Biochemist: The target is a rhodanese-like domain-containing protein from Penaeus.

Target sequence: MNRLARIPLMIHGQVRCMNKISLQSSYRFSSLPPLPKDIDFAELKKELDNDGVTLIDVRLPKELYESGMIPKSKNILLQTLGVSILLPEEDFTDKFGFEKPDIDEPIVVMCLGGIRARTAQLAMIGAGYKNVRVYVGSYEDWLENGGPVVYPEVK

Starting minibinder: NNPNATLSLSQMSDMIKELLKMYGLEKHIEPTLILLKSFMIQVKRNKGTDRFSRKAIEGFLARVKVLHPKIKEEDMERLMEEYLNQ

In silico complex, binder last:
Amino acid sequence: MNRLARIPLMIHGQVRCMNKISLQSSYRFSSLPPLPKDIDFAELKKELDNDGVTLIDVRLPKELYESGMIPKSKNILLQTLGVSILLPEEDFTDKFGFEKPDIDEPIVVMCLGGIRARTAQLAMIGAGYKNVRVYVGSYEDWLENGGPVVYPEVK
Amino acid sequence: NNPNATLSLSQMSDMIKELLKMYGLEKHIEPTLILLKSFMIQVKRNKGTDRFSRKAIEGFLARVKVLHPKIKEEDMERLMEEYLNQ
């Protein structure tokens, strides 16, 4: 039904000129699709144990060597992430030693405390990745919760 | 008001630094500029240009708003217009 419902009225003629512009302006600064909800320690550990997510650590390699890393996590430096995820599949695998995540694959990004991870999330979503969540608190939270750690091989 | 005005990467960087300094967010300048470079890669890939149209600037500022929800849209709009008009 409808009862007419449409009050074509004020919305269509004049509104299109003025209100539509105003609405688009407001939406433009907040027009990103809703970001996936952040993931916490308990959920991340469950997903990692079940191989349900790809965990990307955007810290510097030095941070991993010095402080350790989350088991099963993969490292892609934040500064080069935007270029790295545009590499052809074979080139990505040659450079990083693991397969480039599929565009629909569930991905979690992390860093030391969370700030760089939000940047990484936005960069990956901007490149077309559809399911990228942030591990809030990141490596600091993992350590505080007693999560297991591993160290990369030293050369 | 020039709907065809654009900004270079350098002008975008300056605008972003000014905006973040306005809010005491100097520590966040570097990660935000890394995001800007990633965003420019997508602009070049999708539009074939290394300049930022008004729409592209607004899209990037939406990302800055996600990073720093306290930044007022009025300040973003005013600063965008300042840079686009000069």

Structural biologist: All structures and binding effects here are a model's predictions, presumably reasonable but not measured.

Biochemist: The first mutant carries S38I and A62M. Binder S38, in helix 2, grazes target G82 and A123, while A62, in helix 3, touches target F29. What happens?

Structural biologist: Predicted binding is greatly reduced. I38 presses against G82 and A123, and M62 spreads across target F29 through L32, but contacts elsewhere slip away. The added bulk may unseat the binder, so the starting sequence remains the working design.

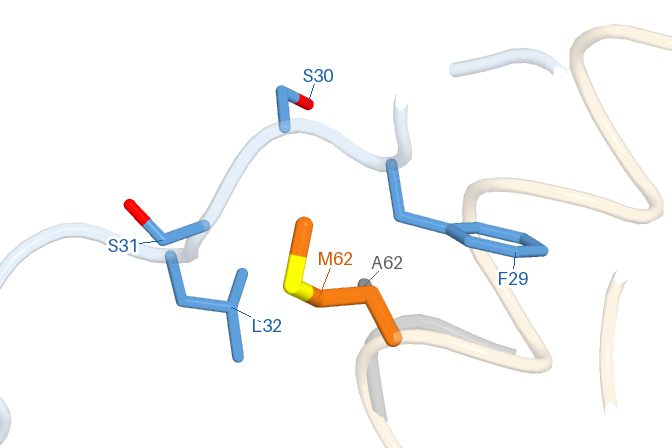
A62M near target F29, S30, S31 and L32, with the old side chain gray, the new orange and the target blue. Each close-up shows one of several predicted models, with close polar atoms joined by dashes; the text follows the consensus of the predictions, so the two can differ.

Biochemist: What about S38A with R63E, whose helix 3 arginine lies against target L32?

Structural biologist: A large predicted loss, with no reliable pose. Removing a hydroxyl or reversing a charge could be responsible.

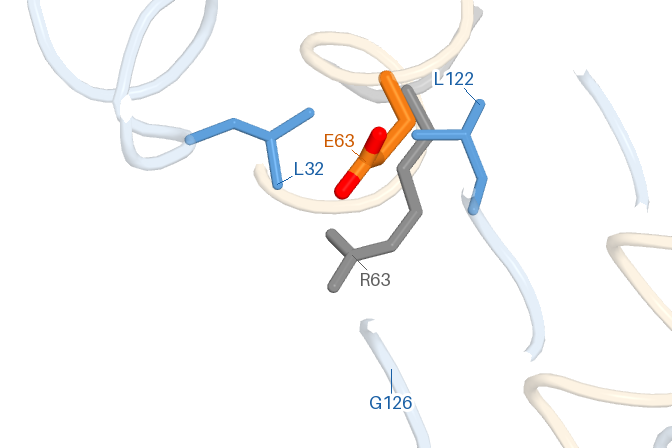
R63E overlaid near target L32, L122 and G126.

Biochemist: Next, L35F and E77D. Helix 2's L35 meets target T119, L122 and A123; helix 4's E77 touches target F29.

Structural biologist: They are predicted to weaken binding, although both keep their partners and D77 adds a salt bridge to target R28. Perhaps the rigid ring fits less well than leucine.

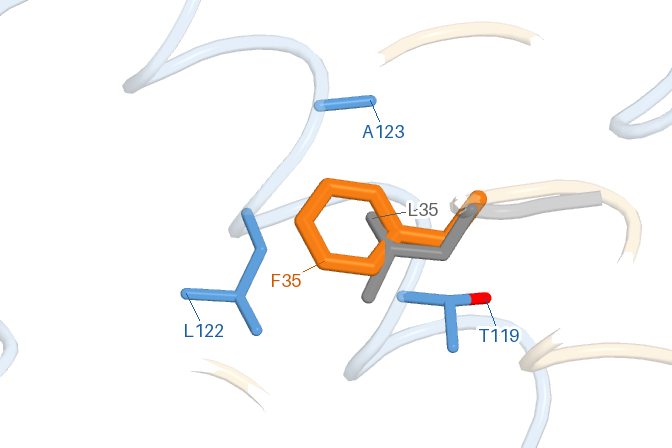
L35F beside target T119, L122 and A123.

Biochemist: And P31E with L61F? P31, in helix 2, brushes target I115 and T119, and L61, in helix 3, rests on target F29.

Structural biologist: A predicted gain, making this the working design. E31 hydrogen-bonds to T119, and F61 puts an aromatic ring against F29. Binder R63 and V66 also reach target L122 and R118, respectively, while H28 leaves target I115. Neither mutation can be credited alone.

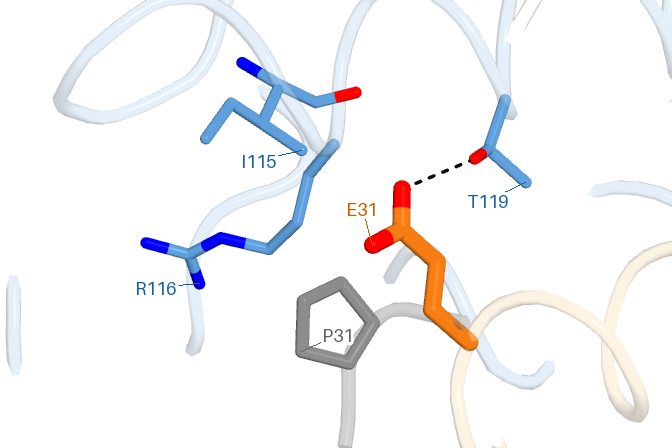
P31E beside target I115, R116 and T119.

Biochemist: How about I34F and E74A? Helix 2's I34 touches target Q79, while helix 4's E74 has no lasting contact.

Structural biologist: Predicted binding is reduced. F34 keeps Q79, A74 stays clear, and binder I41 picks up target L86. These contacts don't explain the loss.

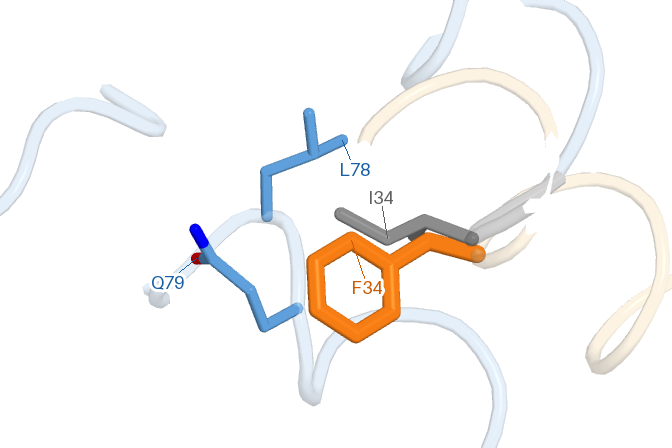
I34F beside target L78 and Q79.

Biochemist: Now L35A, at the leucine facing target T119, L122 and A123, plus K55S, at a helix 3 lysine without a steady partner.

Structural biologist: The pair is predicted to weaken binding severely, leaving the binder's placement uncertain. Alanine probably leaves a hydrophobic gap, though K55S may contribute.

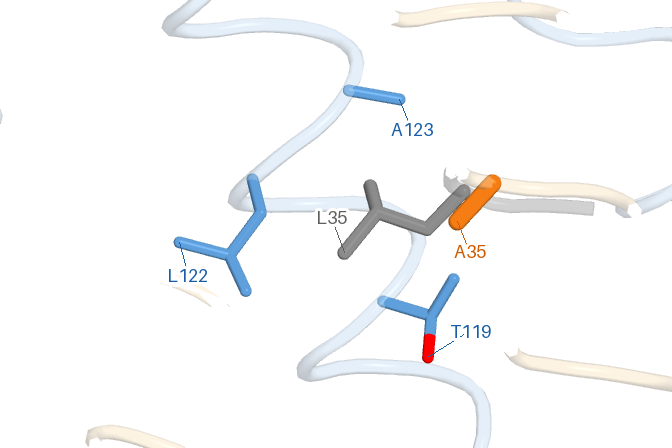
L35A overlaid near target T119, L122 and A123.

Biochemist: What of N1S, S38D and E73R? N1 is in a loop without target contact, S38 skims target G82 and A123, and helix 4's E73 touches target F29.

Structural biologist: The predicted loss is large, and no convincing complex emerges. Burying aspartate's charge beside glycine and alanine could be costly, but the three mutations can't be separated.

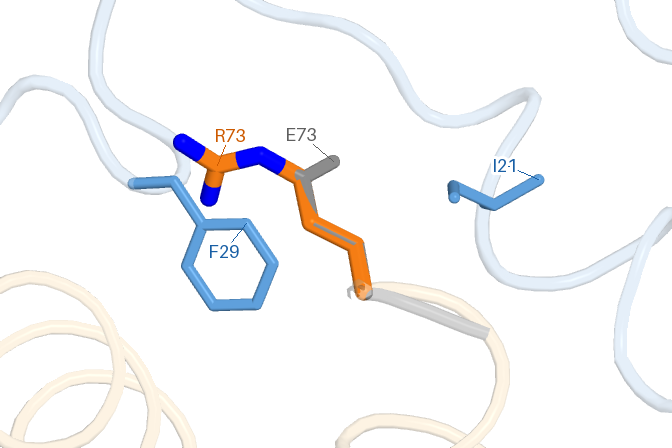
E73R overlaid near target I21 and F29.

Biochemist: Suppose I34V, next to target Q79, accompanies L35F, against target T119, L122 and A123?

Structural biologist: Predicted binding falls sharply, with no trustworthy pose. Both mutants containing F35 lose ground, suggesting this patch prefers leucine, although the shorter V34 may hurt too.

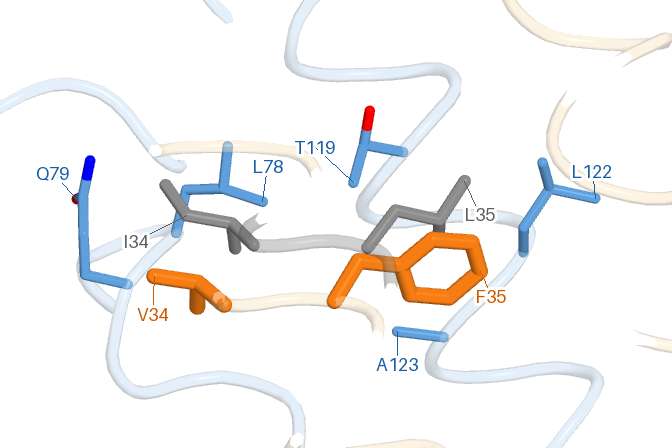
I34V and L35F near target L78, Q79, T119, L122 and A123.

Biochemist: Then I34F, again by target Q79, with L67F. Helix 3's L67 lies against target R118 and L122.

Structural biologist: Another large predicted loss, and the model cannot place the binder reliably. The rings may be too bulky, though I34F already appears in a weaker prediction without L67F.

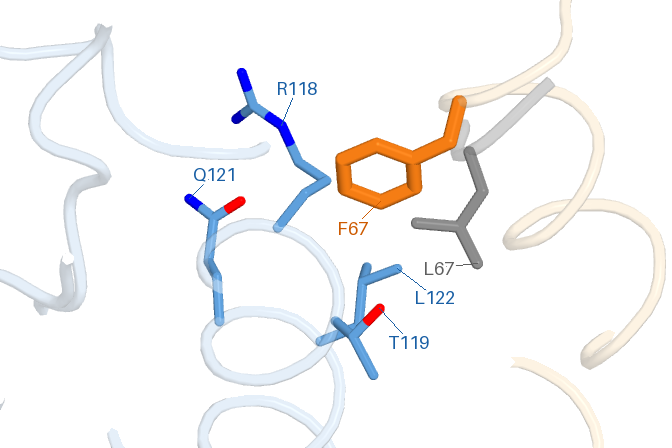
L67F overlaid near target R118, T119, Q121 and L122.

Biochemist: What do H28E and I29A do? Neither helix 2 residue holds a target contact in the working design.

Structural biologist: They are predicted to strengthen binding and are carried forward. Neither new residue makes a steady contact, and binder E31 even loses its hydrogen bond to target T119. The benefit may be indirect, since glutamate and alanine both suit helices.

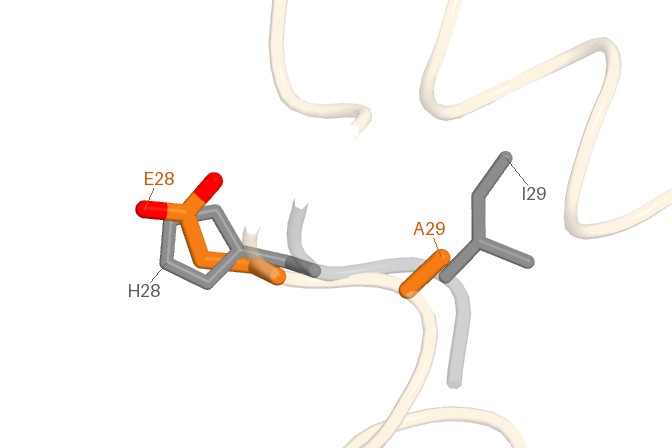
H28E and I29A, with no target residue close enough to draw.

Biochemist: Next are G59Q and A62Y in helix 3, where G59 grazes target S31 and A62 touches target F29.

Structural biologist: Predicted binding is essentially unchanged, so the working design stays. Q59 leans on S31, and Y62 covers target F29 and L32. The binder shifts, perhaps accommodating the bulk without profiting from it.

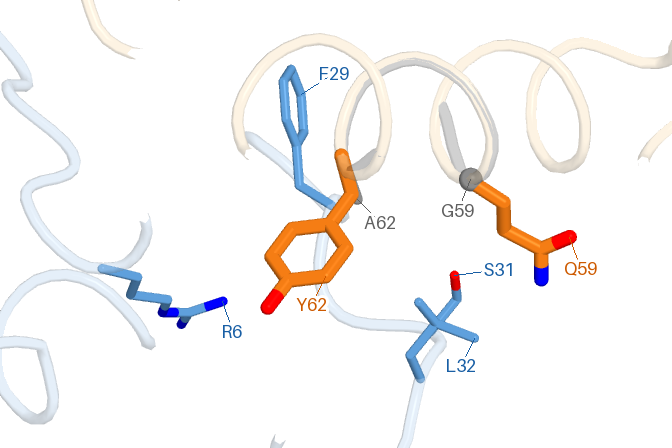
G59Q and A62Y near target R6, F29, S31 and L32.

Biochemist: And A62M, beside target F29, with L67Y, beside target R118 and L122?

Structural biologist: Predicted binding is greatly reduced, with no dependable pose. Position 67 may dislike rings. Methionine at 62 is also suspect, though hardly for size alone, given that tyrosine can be tolerated.

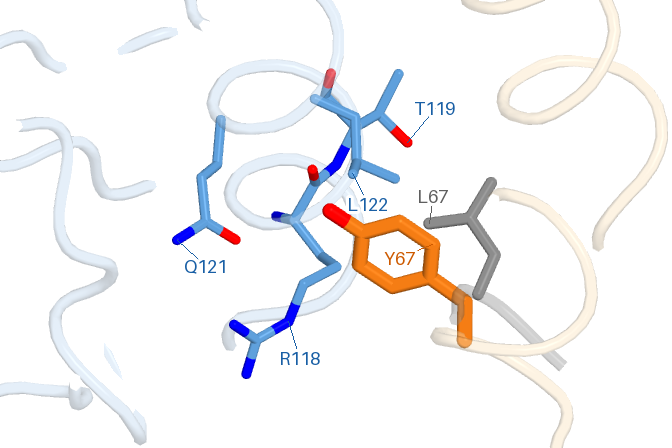
L67Y overlaid near target R118, T119, Q121 and L122.

Biochemist: What about E31P, S38H and H68F? E31 now touches target R116, S38 brushes target G82 and A123, and loop residue H68 has no steady partner.

Structural biologist: Predicted binding is improved, and this becomes the working design. In a shifted pose, H38 fits against G82 and A123 and hydrogen-bonds to the backbone of target L78 and G82. Binder P31, F68 and E28 gather around target I115. Histidine may supply both reach and hydrogen bonding in a way isoleucine, alanine and aspartate cannot, but covering the hydrophobic I115 could matter just as much.

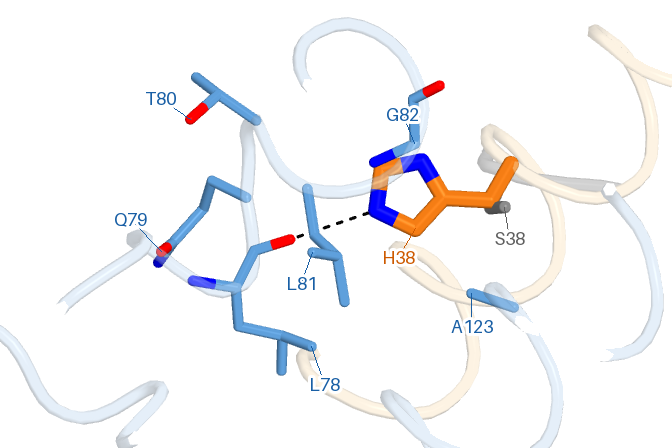
S38H beside target L78, Q79, T80, L81, G82 and A123.

Biochemist: Now G59S and F61L, where G59 skims target S31 and F61 rests on target F29.

Structural biologist: Predicted binding hardly changes, and the working design stands. S59 still only grazes S31, and L61 keeps F29. Apparently either hydrophobic residue serves at 61.

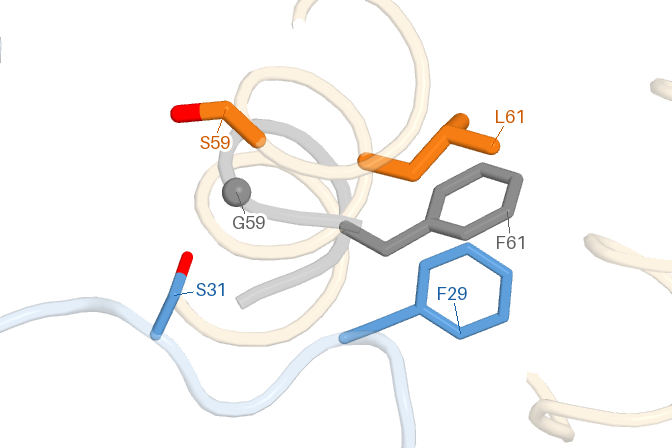
G59S and F61L near target F29 and S31.

Biochemist: How does P31L fare with R78L? P31 touches target I115; helix 4's R78 has no steady contact.

Structural biologist: A predicted loss. L31 reaches target I115, R116 and T119, and binder L78 finds target M18. However, the pose moves, taking binder E28 and F68 off I115 and binder L35 off target A123. The new contacts seem to displace more useful ones.

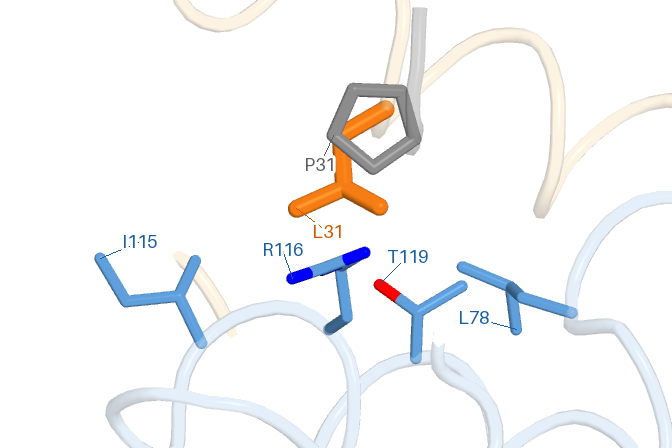
P31L beside target L78, I115, R116 and T119.

Biochemist: And A62S with L67V? A62 now touches target L32, and L67 meets target R118 and L122.

Structural biologist: These are predicted to weaken binding greatly. S62 hydrogen-bonds to target S31, but V67 retains only R118. Binder L35, H38 and Q42 each lose a contact too, including the hydrogen bond from H38 to target G82. Valine may be too short to reach L122, loosening the wider interface.

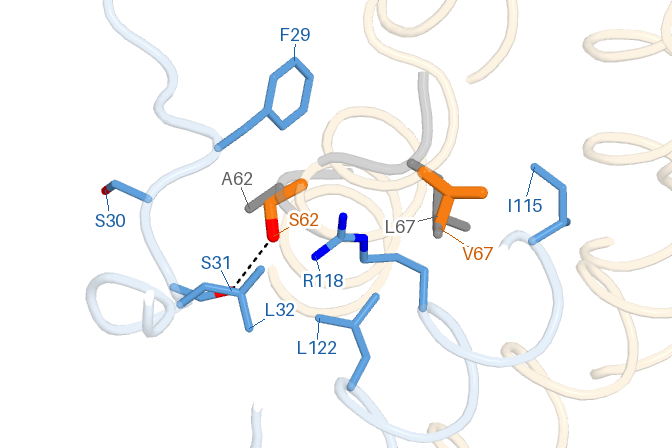
A62S and L67V near target F29, S30, S31, L32, I115, R118 and L122.

Biochemist: What about E28T, at the glutamate against target I115, with M80V, at a helix 4 methionine lacking steady target contact?

Structural biologist: A large predicted loss, without a credible pose. Both new side chains branch near the backbone, which might destabilize their helices, but the cause is unresolved.

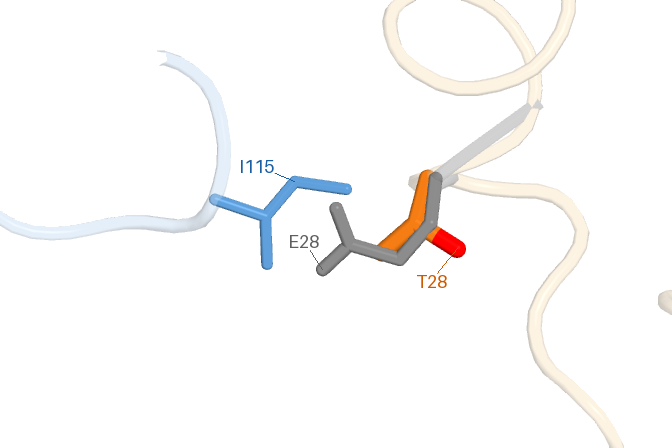
E28T overlaid near target I115.

Biochemist: Which design is best overall?

Structural biologist: The working design, which differs from the start by H28E, I29A, S38H, L61F and H68F. Its predicted binding is greatly improved, and its interface is modelled with confidence.

Final sequence: NNPNATLSLSQMSDMIKELLKMYGLEKEAEPTLILLKHFMIQVKRNKGTDRFSRKAIEGFFARVKVLFPKIKEEDMERLMEEYLNQ

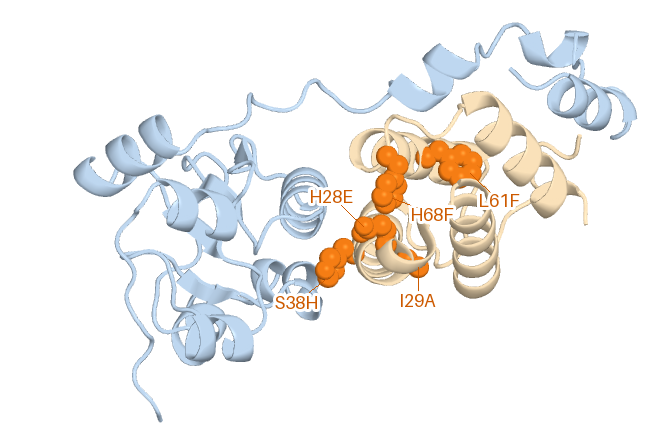
The final complex, with the target pale blue, the binder pale orange and changed side chains as orange spheres.

Biochemist: So what does this target want from a binder?

Structural biologist: The predictions favor a close-fitting, largely hydrophobic face, though every mutant combines mutations, so individual preferences are inferred. Leucine suits binder positions 35 and 67, flanking target L122 together with V66 and R63. Isoleucine suits 34, against target L78 and Q79. Histidine at 38 offers hydrogen bonds to the target backbone, while P31, F68 and E28 surround target I115.

On the other side, target F29 accepts leucine or phenylalanine at binder position 61, supported by E58, E73 and M76. Alanine suffices at 62, by target L32, and binder E77 forms a salt bridge with target R28.

The predictions discourage rings or shorter side chains at 34, 35 and 67, methionine at 62, and isoleucine, alanine or aspartate at 38. They also argue against adding contacts that pull the binder off those it already has.